Changing an antibody Fv against type II secretion system protein N

The starting design is an antibody Fv that rests, mainly through its heavy-chain loops, on the strands and neighbouring residues of type II secretion system protein N from Yersinia bercovieri. Every structure here, and every gain, loss or tie in binding, is computed rather than measured.

Target: IKKMMLFSQKRFDDNSKDIVNVIDNNANYPIYTSEVRLVGILEHTDETKSIAILQSNGRQKSYFIHDEISDGTTIVKILTDKIILNKKGSYFLLRIL

Starting design: VH: QVQLVQSGAEVKKPGSSVKVSCKASGGSLRPYGISWVRQAPGQGLEWMGWILPVYDEANYAQKFQGRVIITADESSNTAYMELNSLKSEDTAVYYCAKADISVKGENLQIHFEALDIWGQGTMVTVSS VL: DIVLTQTPLSLPVSLGDQASISCRSSQSLLDSDGDNSLHWYLQKPGQSPKLLIYKASNRESGVPDRFSGSGSGTDFTLKISRVEAEDLGVYFCSQNIPNNIFTFGAGTKLELK

The two are predicted to dock like this:
């Protein structure tokens, strides 16, 4: 699977749209603490086909970007070795172990 | 909870083809592998192959290679199994079943969990 | 392919009996992650198979605790501590290691004496 970076600076200007929270893939977000572990990532050039594999209670399940993993917590990015979560408006980091 | 609902029973002549559908409800097929398993009357379970719908990748048991085609249509949330060149020995109940996707080993190879949700089965009878 | 051998093929019981079903694999099912990809299913007459036990010893949600699985590597056992009428049917073991090729045991029919 070929990694493709769609590089577009389409600033219709994010500043003019009032502060759009762009997810910074390298930001030092707090670590997501729960019984859920990130055990695998299947990265795809089409981000909507990337899969995060999470383990809870001995069972693994697969999730896509924007899926809800628990009440109020959604996946907002799937990266090579980590995912970024939105828990009720706050961003968290969960790294592959 | 995802449910899998299969198409109705079929009676076919030898040499023809059958295509069985497996429609998911209560959730998307995207996060799963979908297997097809058949059971001849009075016999055990025989795995035929699987599809990984999100990547449109299929794998077939060697016995069925060349005769079976497994597909999925994400827009209709339905998987299909087509078996060609039917013989009387193909008379069986055909099941679809889903497995969660997981990873194994240091290379994070795709692995399927157990087949946890099964369709109701589709009887296919092949007779002259 | 990996062959799974179930014994016995038929197991007559009275209600309330303990039942024990064996599944032996031609190759080890223990992977490098420490899991055994050996699963148990019950097929009641006229029904689809239903998952009971996954990864040798883990009960699927909703499965009564009178069912237990044990074993590792090549030898696996399903036990039913007190057989009830709803437990009657055919039990299959299944495996899908190493490359997601599924195989099934021939089945064990649990039936009333």
């Amino acid at each position: 699977i070929k990694k493709m970076m769609l590089f577009s600076q389409k600033r219709f200007d994010d500043n003019s749209k009032d502060i759009v929270n762009v997810i910074d893939n390298n930001a030092n977000y707090p670590i997501y603490t729960s019984e859920v572990r990130l055990v695998g990532i299947l990265e795809h050039t089409d981000e909507t086909k990337s899969i995060a594999i999470l383990q809870s209670n001995g069972r693994q399940k697969s999730y896509f970007i924007h899926d809800e993993i628990s009440d109020g917590t959604t996946i907002v990015k799937i990266l090579t070795d980590k995912i970024i979560l939105n828990k009720k408006g706050s961003y968290f980091l969960l790294r592959i172990l | 909870q995802v449910q899998l609902v299969q198409s109705g029973a079929e009676v076919k002549k030898p040499g023809s083809s059958v295509k069985v559908s497996c429609k998911a409800s209560g959730g998307s097929l995207r996060p799963y592998g979908i297997s097809w398993v058949r059971q001849a009357p009075g016999q055990g379970l025989e795995w035929m192959g699987w599809i990984l719908p999100v990547y449109d990748e299929a794998n077939y048991a060697q016995k069925f290679q060349g005769r079976v085609i497994i597909t999925a249509d994400e827009s209709s949330n339905t998987a299909y199994m087509e078996l060609n060149s039917l013989k009387s020995e193909d008379t069986a109940v055909y099941y679809c079943a889903k497995a969660d996707i997981s990873v194994k080993g240091e290379n994070l190879q795709i692995h399927f969990e157990a087949l946890d949700i099964w369709g109701q089965g589709t009887m296919v009878t092949v007779s002259s | 392919d990996i062959v799974l051998t179930q014994t016995p093929l038929s197991l007559p019981v009275s209600l309330g009996d303990q039942a024990s079903i064996s599944c032996r694999s031609s190759q080890s099912l223990l992977d490098s992650d420490g899991d055994n990809s050996l699963h148990w299913y019950l097929q009641k007459p006229g029904q689809s198979p239903k998952l009971l036990i996954y990864k040798a010893s883990n009960r699927e949600s909703g499965v009564p605790d009178r069912f237990s699985g044990s074993g590792s590597g090549t030898d696996f056992t399903l036990k039913i501590s007190r057989v009830e009428a709803e437990d009657l049917g055919v039990y299959f073991c299944s495996q899908n290691i190493p490359n997601n090729i599924f195989t099934f045991g021939a089945g064990t029919k649990l039936e009333l004496k």

Binder residues are marked HC (heavy chain) or LC (light chain) and numbered sequentially along each chain. HC Arg30, Pro31, Val54 and Tyr55 cover a target patch that includes Lys49, Ser62 and Phe64. CDR-H3 lies against target Leu42, Ile53 and Gln60, while HC Asp116, LC Glu60 and LC Tyr54 surround target Arg59. This design is the first reference, and only a candidate that beats the reference replaces it.

How does HC I101H stack up against the reference on binding? It is predicted to fall behind. The CDR-H3 isoleucine only grazes a surface that includes target Leu42, Ile51 and Ile53. The candidate cannot be placed reliably, but polar histidine plausibly suits these hydrophobic neighbours less well.

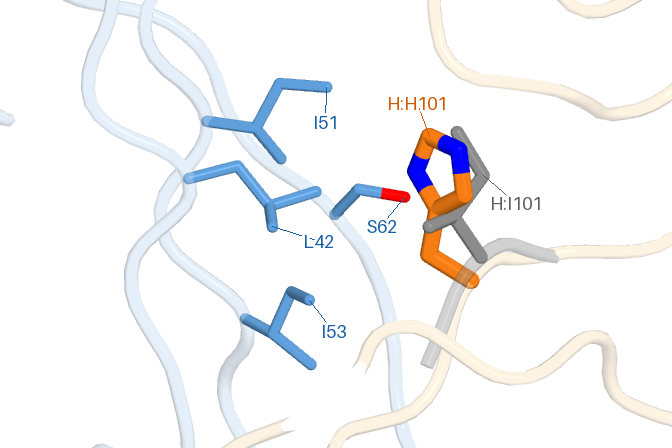
HC I101H is laid onto the reference pose, with the old side chain gray, the new one orange and target Leu42, Ile51, Ile53 and Ser62 blue. Throughout, dashed lines are the polar contacts of just the one model drawn; the text follows the consensus of the predictions, so the two can differ.

Is HC A58T a stronger binder, a weaker binder or no different? Weaker, by prediction. The CDR-H2 alanine has no consistent contact with the target and the candidate's pose is uncertain, so contacts do not explain the loss.

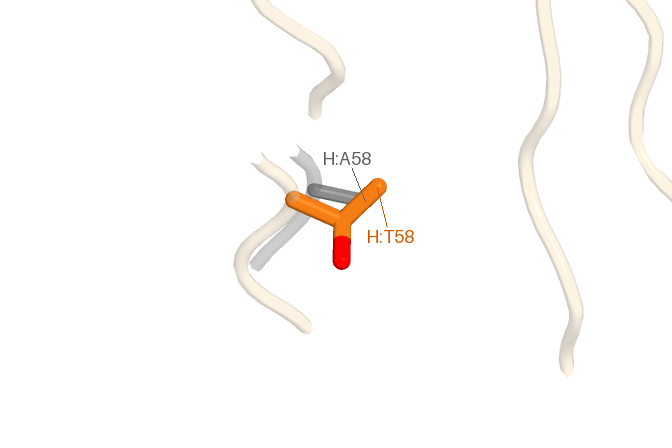
HC A58T is laid onto the reference pose, with no target residue close enough to draw.

Would HC D116G hurt the binder's grip? Yes, it is expected to weaken binding. The CDR-H3 aspartate forms a salt bridge with target Arg59, which glycine cannot do. No dependable pose emerges, but the missing charge is a likely cause.

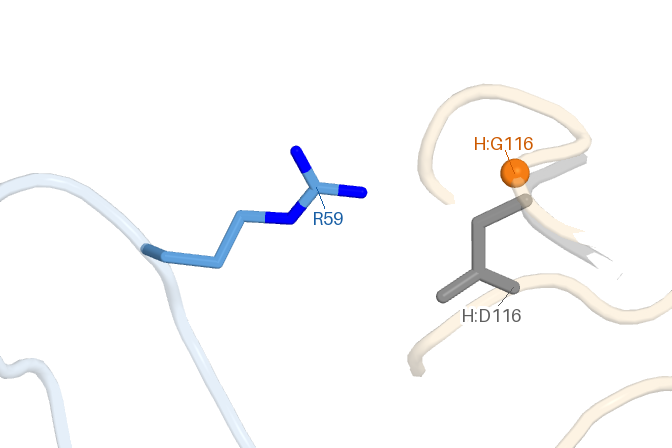
HC D116G is shown with target Arg59.

What happens to binding with HC Y55A? Predicted binding deteriorates. This CDR-H2 tyrosine lies against target His44, Lys49 and Ile51 and hydrogen-bonds to the Lys49 backbone. Alanine is presumably too small to do either job, though the candidate's placement is unresolved.

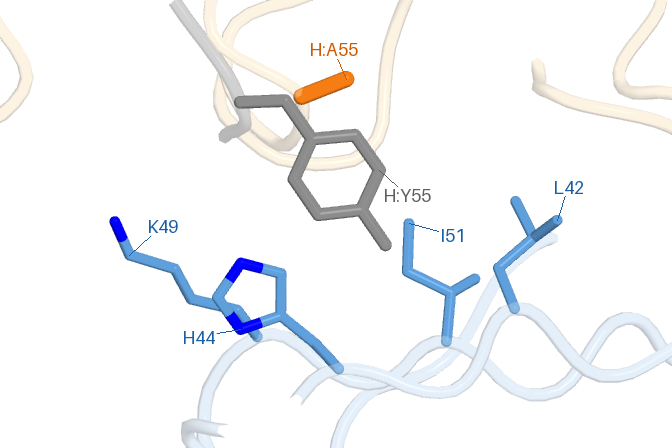
HC Y55A is laid onto the reference pose beside target Leu42, His44, Lys49 and Ile51.

How does HC Y55F compare with the reference? It is computed to trail, again without a trustworthy pose. Phenylalanine keeps the ring but lacks the hydroxyl, which suggests that the hydrogen bond to the target Lys49 backbone matters in its own right.

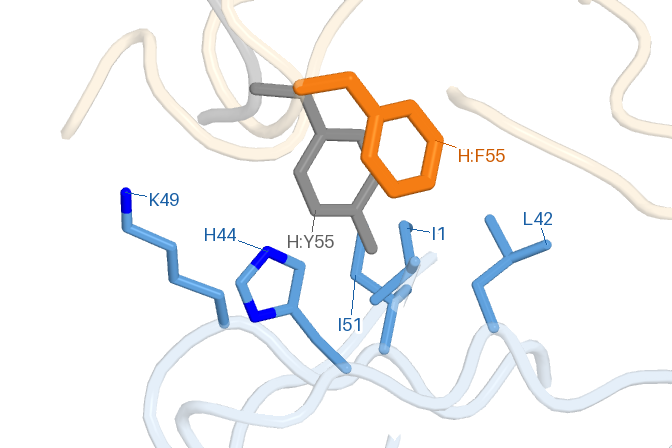
HC Y55F is laid onto the reference pose near target Leu42, His44, Lys49 and Ile51.

Which bin does HC S102V belong in: stronger, weaker or unchanged? The prediction is weaker. The CDR-H3 serine sits against target Gln60. Branched valine may crowd this spot or strain the loop, although there is no reliable pose to confirm either idea.

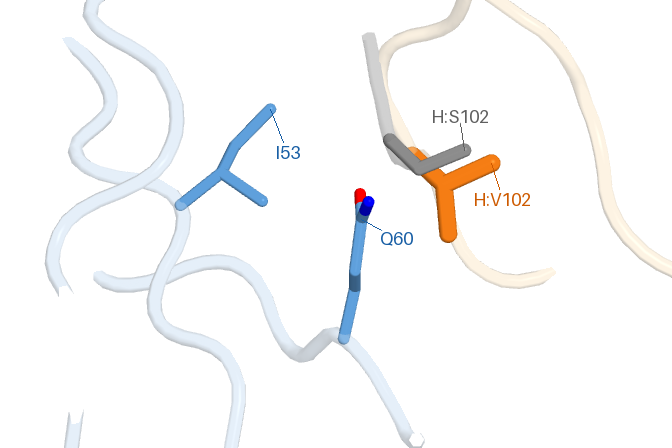
HC S102V is shown with target Ile53 and Gln60.

Would HC I110P loosen the binder's hold? No, it is predicted to improve it greatly. The CDR-H3 isoleucine touches target Leu42, whereas proline touches both Leu42 and Phe7. The pose shifts, bringing HC Val103 against target Val39 and HC Glu113 against target Gln60. Proline restricts the backbone, so it may favor a loop shape that fits more of the surface. This candidate becomes the reference.

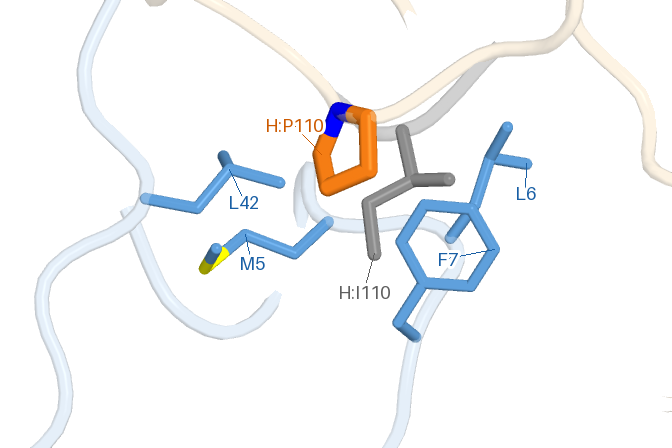
HC I110P is shown with target Met5, Leu6, Phe7 and Leu42, the old binder laid onto the new pose.

What happens when the binder carries HC P31H? Modelled binding improves. In the reference, this CDR-H1 proline rests on target Ser62 and Phe64. Histidine keeps the Phe64 contact, hydrogen-bonds through its backbone to Ser62 and forms another hydrogen bond with target Asp67. Adding polar partners while holding the aromatic contact probably accounts for the gain. The change joins HC I110P in the reference.

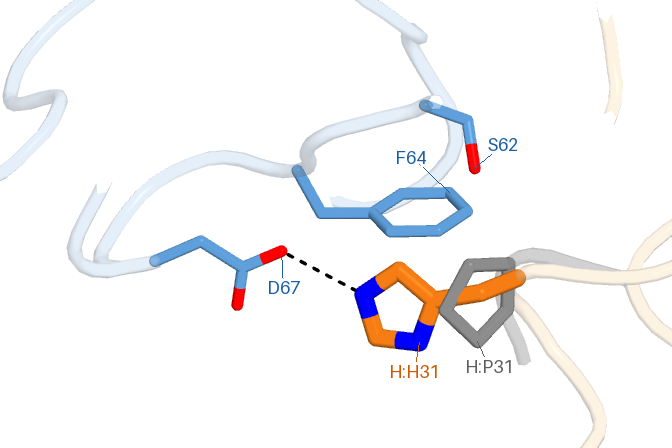
HC P31H is shown with target Ser62, Phe64 and Asp67.

Where does HC I101N stand against the reference? Far behind in predicted binding. The isoleucine now nestles against target Phe7 and Ile53, whereas asparagine merely brushes the nearby strands. HC Val103 and Pro110 also lose contact with target Leu42. Together with the histidine result, this suggests that a hydrophobic side chain here helps seat CDR-H3.

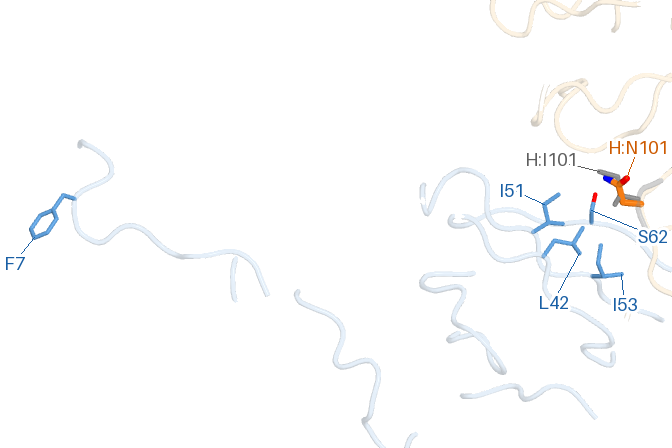
HC I101N is shown with target Phe7, Leu42, Ile51, Ile53 and Ser62.

Does LC Y54F sort as stronger, weaker or unchanged? About unchanged, by computation. Both side chains at this framework position lean on target Arg59, so the ring appears sufficient, unlike at HC Tyr55. The reference keeps tyrosine.

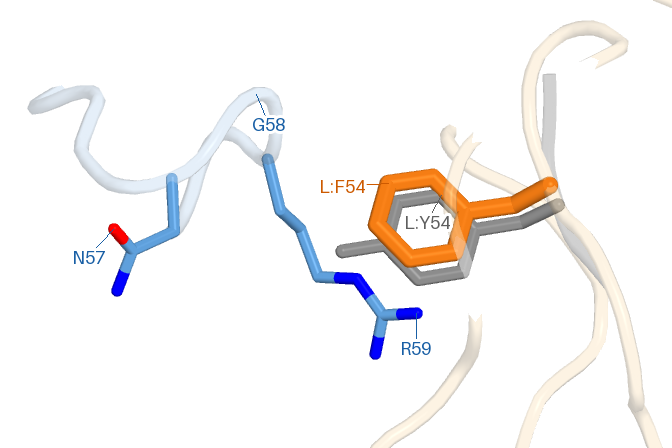
LC Y54F is shown with target Asn57, Gly58 and Arg59.

Would HC S102G hurt the grip? No, predicted binding holds about steady. Serine presses against target Gln60, while glycine only skims Gln60 and Ile53. Given the valine result, being small may matter more here than the contact itself. Serine stays.

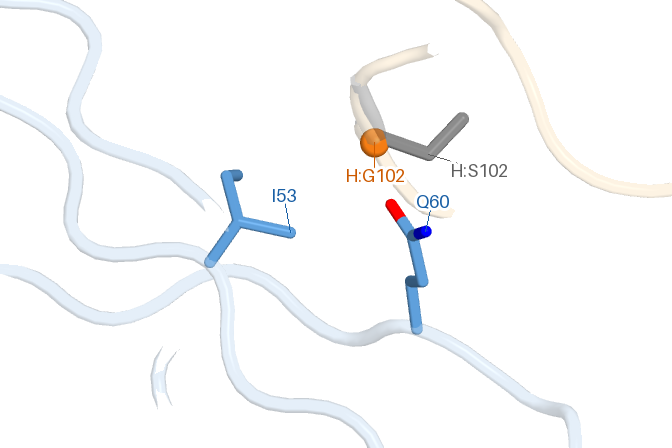
HC S102G is shown with target Ile53 and Gln60.

What does LC N100I do to binding? It is expected to stay roughly level. The CDR-L3 asparagine makes no lasting contact, and isoleucine reaches target Phe7. The pairing is chemically sensible but apparently adds little, and the change is not kept.

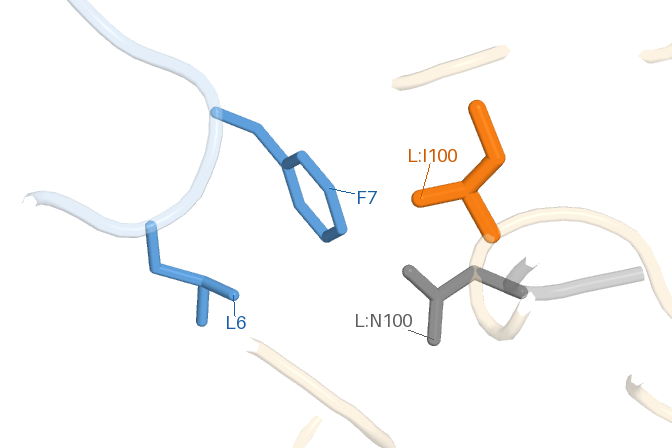
LC N100I is shown with target Leu6 and Phe7.

How does HC L108Q measure up to the reference? It comes out ahead in predicted binding. The CDR-H3 leucine lies over target Gly40. Glutamine preserves that contact and adds a hydrogen bond to the backbone of target Ile41. Its amide can pair with a strand's backbone as leucine's side chain cannot, which likely explains the gain. The change is carried forward.

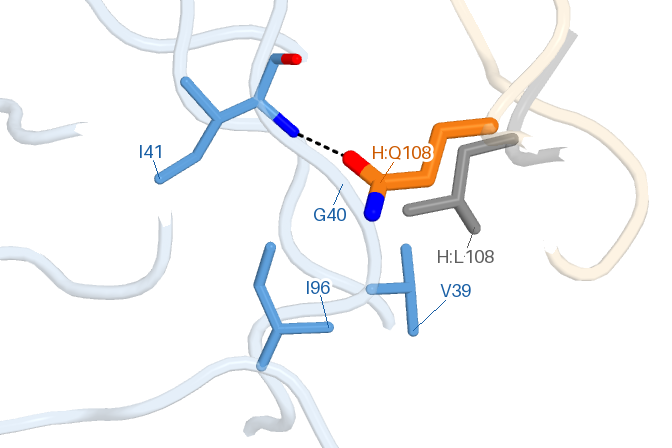
HC L108Q is shown with target Val39, Gly40, Ile41 and Ile96.

On this reference, is HC A58T stronger, weaker or unchanged? Computed binding is about unchanged. Neither residue engages the target steadily. Elsewhere, HC Val103 gains contact with target Gly40 and LC Asn99 with target Met4, without clear benefit. The earlier penalty for this change seems to depend on the surrounding design. Alanine stays.

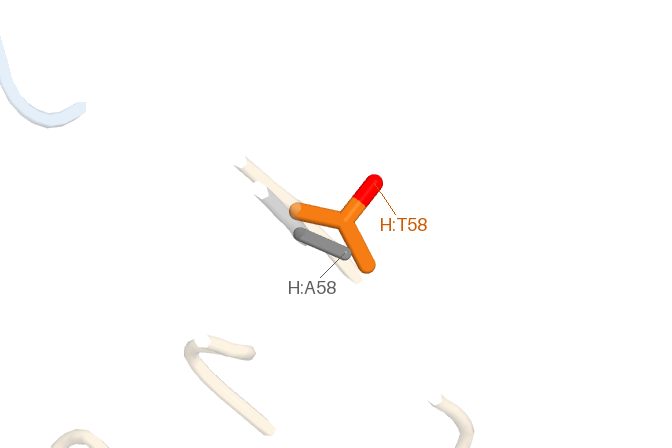
HC A58T is shown with no target residue close enough to draw.

Would HC S102G weaken the current reference? No, binding is expected to remain much the same. Contact with target Gln60 again dwindles, and this time HC Ile101 also loses its contact with target Ile53. These losses appear tolerable, but the change is not adopted.

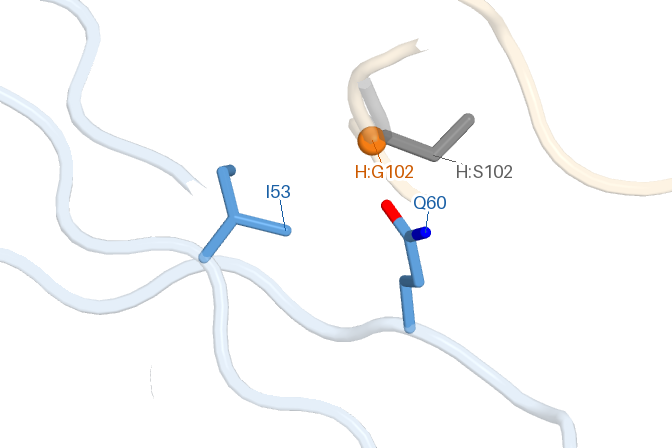
HC S102G is shown beside target Ile53 and Gln60.

What happens to binding with HC N107R? It stays about level in the prediction. Neither asparagine nor arginine at this CDR-H3 position holds a contact with the target, so the added charge seems to find no partner. The reference stands.

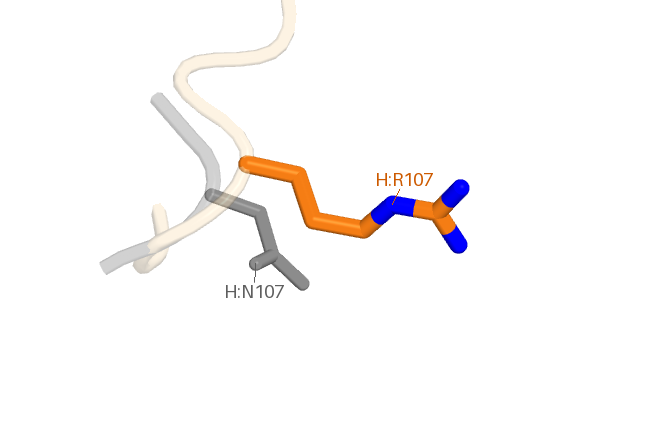
HC N107R is shown with no target residue near enough to draw.

The best design combines HC I110P, P31H and L108Q. It has a confidently modelled interface and is predicted to bind far better than the start.

Final design: VH: QVQLVQSGAEVKKPGSSVKVSCKASGGSLRHYGISWVRQAPGQGLEWMGWILPVYDEANYAQKFQGRVIITADESSNTAYMELNSLKSEDTAVYYCAKADISVKGENQQPHFEALDIWGQGTMVTVSS VL: DIVLTQTPLSLPVSLGDQASISCRSSQSLLDSDGDNSLHWYLQKPGQSPKLLIYKASNRESGVPDRFSGSGSGTDFTLKISRVEAEDLGVYFCSQNIPNNIFTFGAGTKLELK

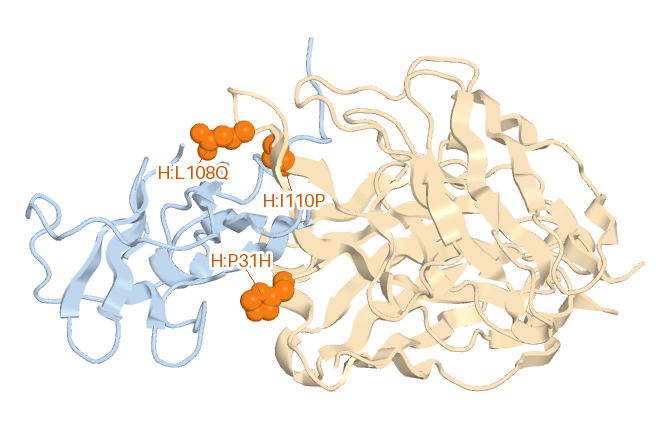
The final complex shows the target in pale blue, the binder in pale orange and the side chains that differ from the start as orange spheres.

Against this target, the predictions favor a CDR-H3 that covers the hydrophobic surface around target Phe7, Val39 and Ile53, with proline at HC 110, hydrophobic isoleucine at HC 101 and a small residue at HC 102. In the final model, HC Trp50, Leu52, Tyr55 and Phe112 also gather around target Phe7.

Around that surface, they favor side chains that both pack and hydrogen-bond: HC Tyr55 at target Lys49, HC Gln108 at target Gly40 and Ile41, and HC His31 at target Ser62 and Phe64. The histidine's bond to target Asp67 is absent from the final model, making Ser62 the steadier polar partner. Target Arg59 is met by the acidic HC Asp116 and LC Glu60 and by an aromatic ring at LC 54.

The predictions disfavor histidine or asparagine at HC 101, valine at HC 102, and removing the hydroxyl at HC 55 or the acidic side chain at HC 116. They show no clear reward for an extra hydrophobic contact at LC 100 or a charge with no target partner at HC 107.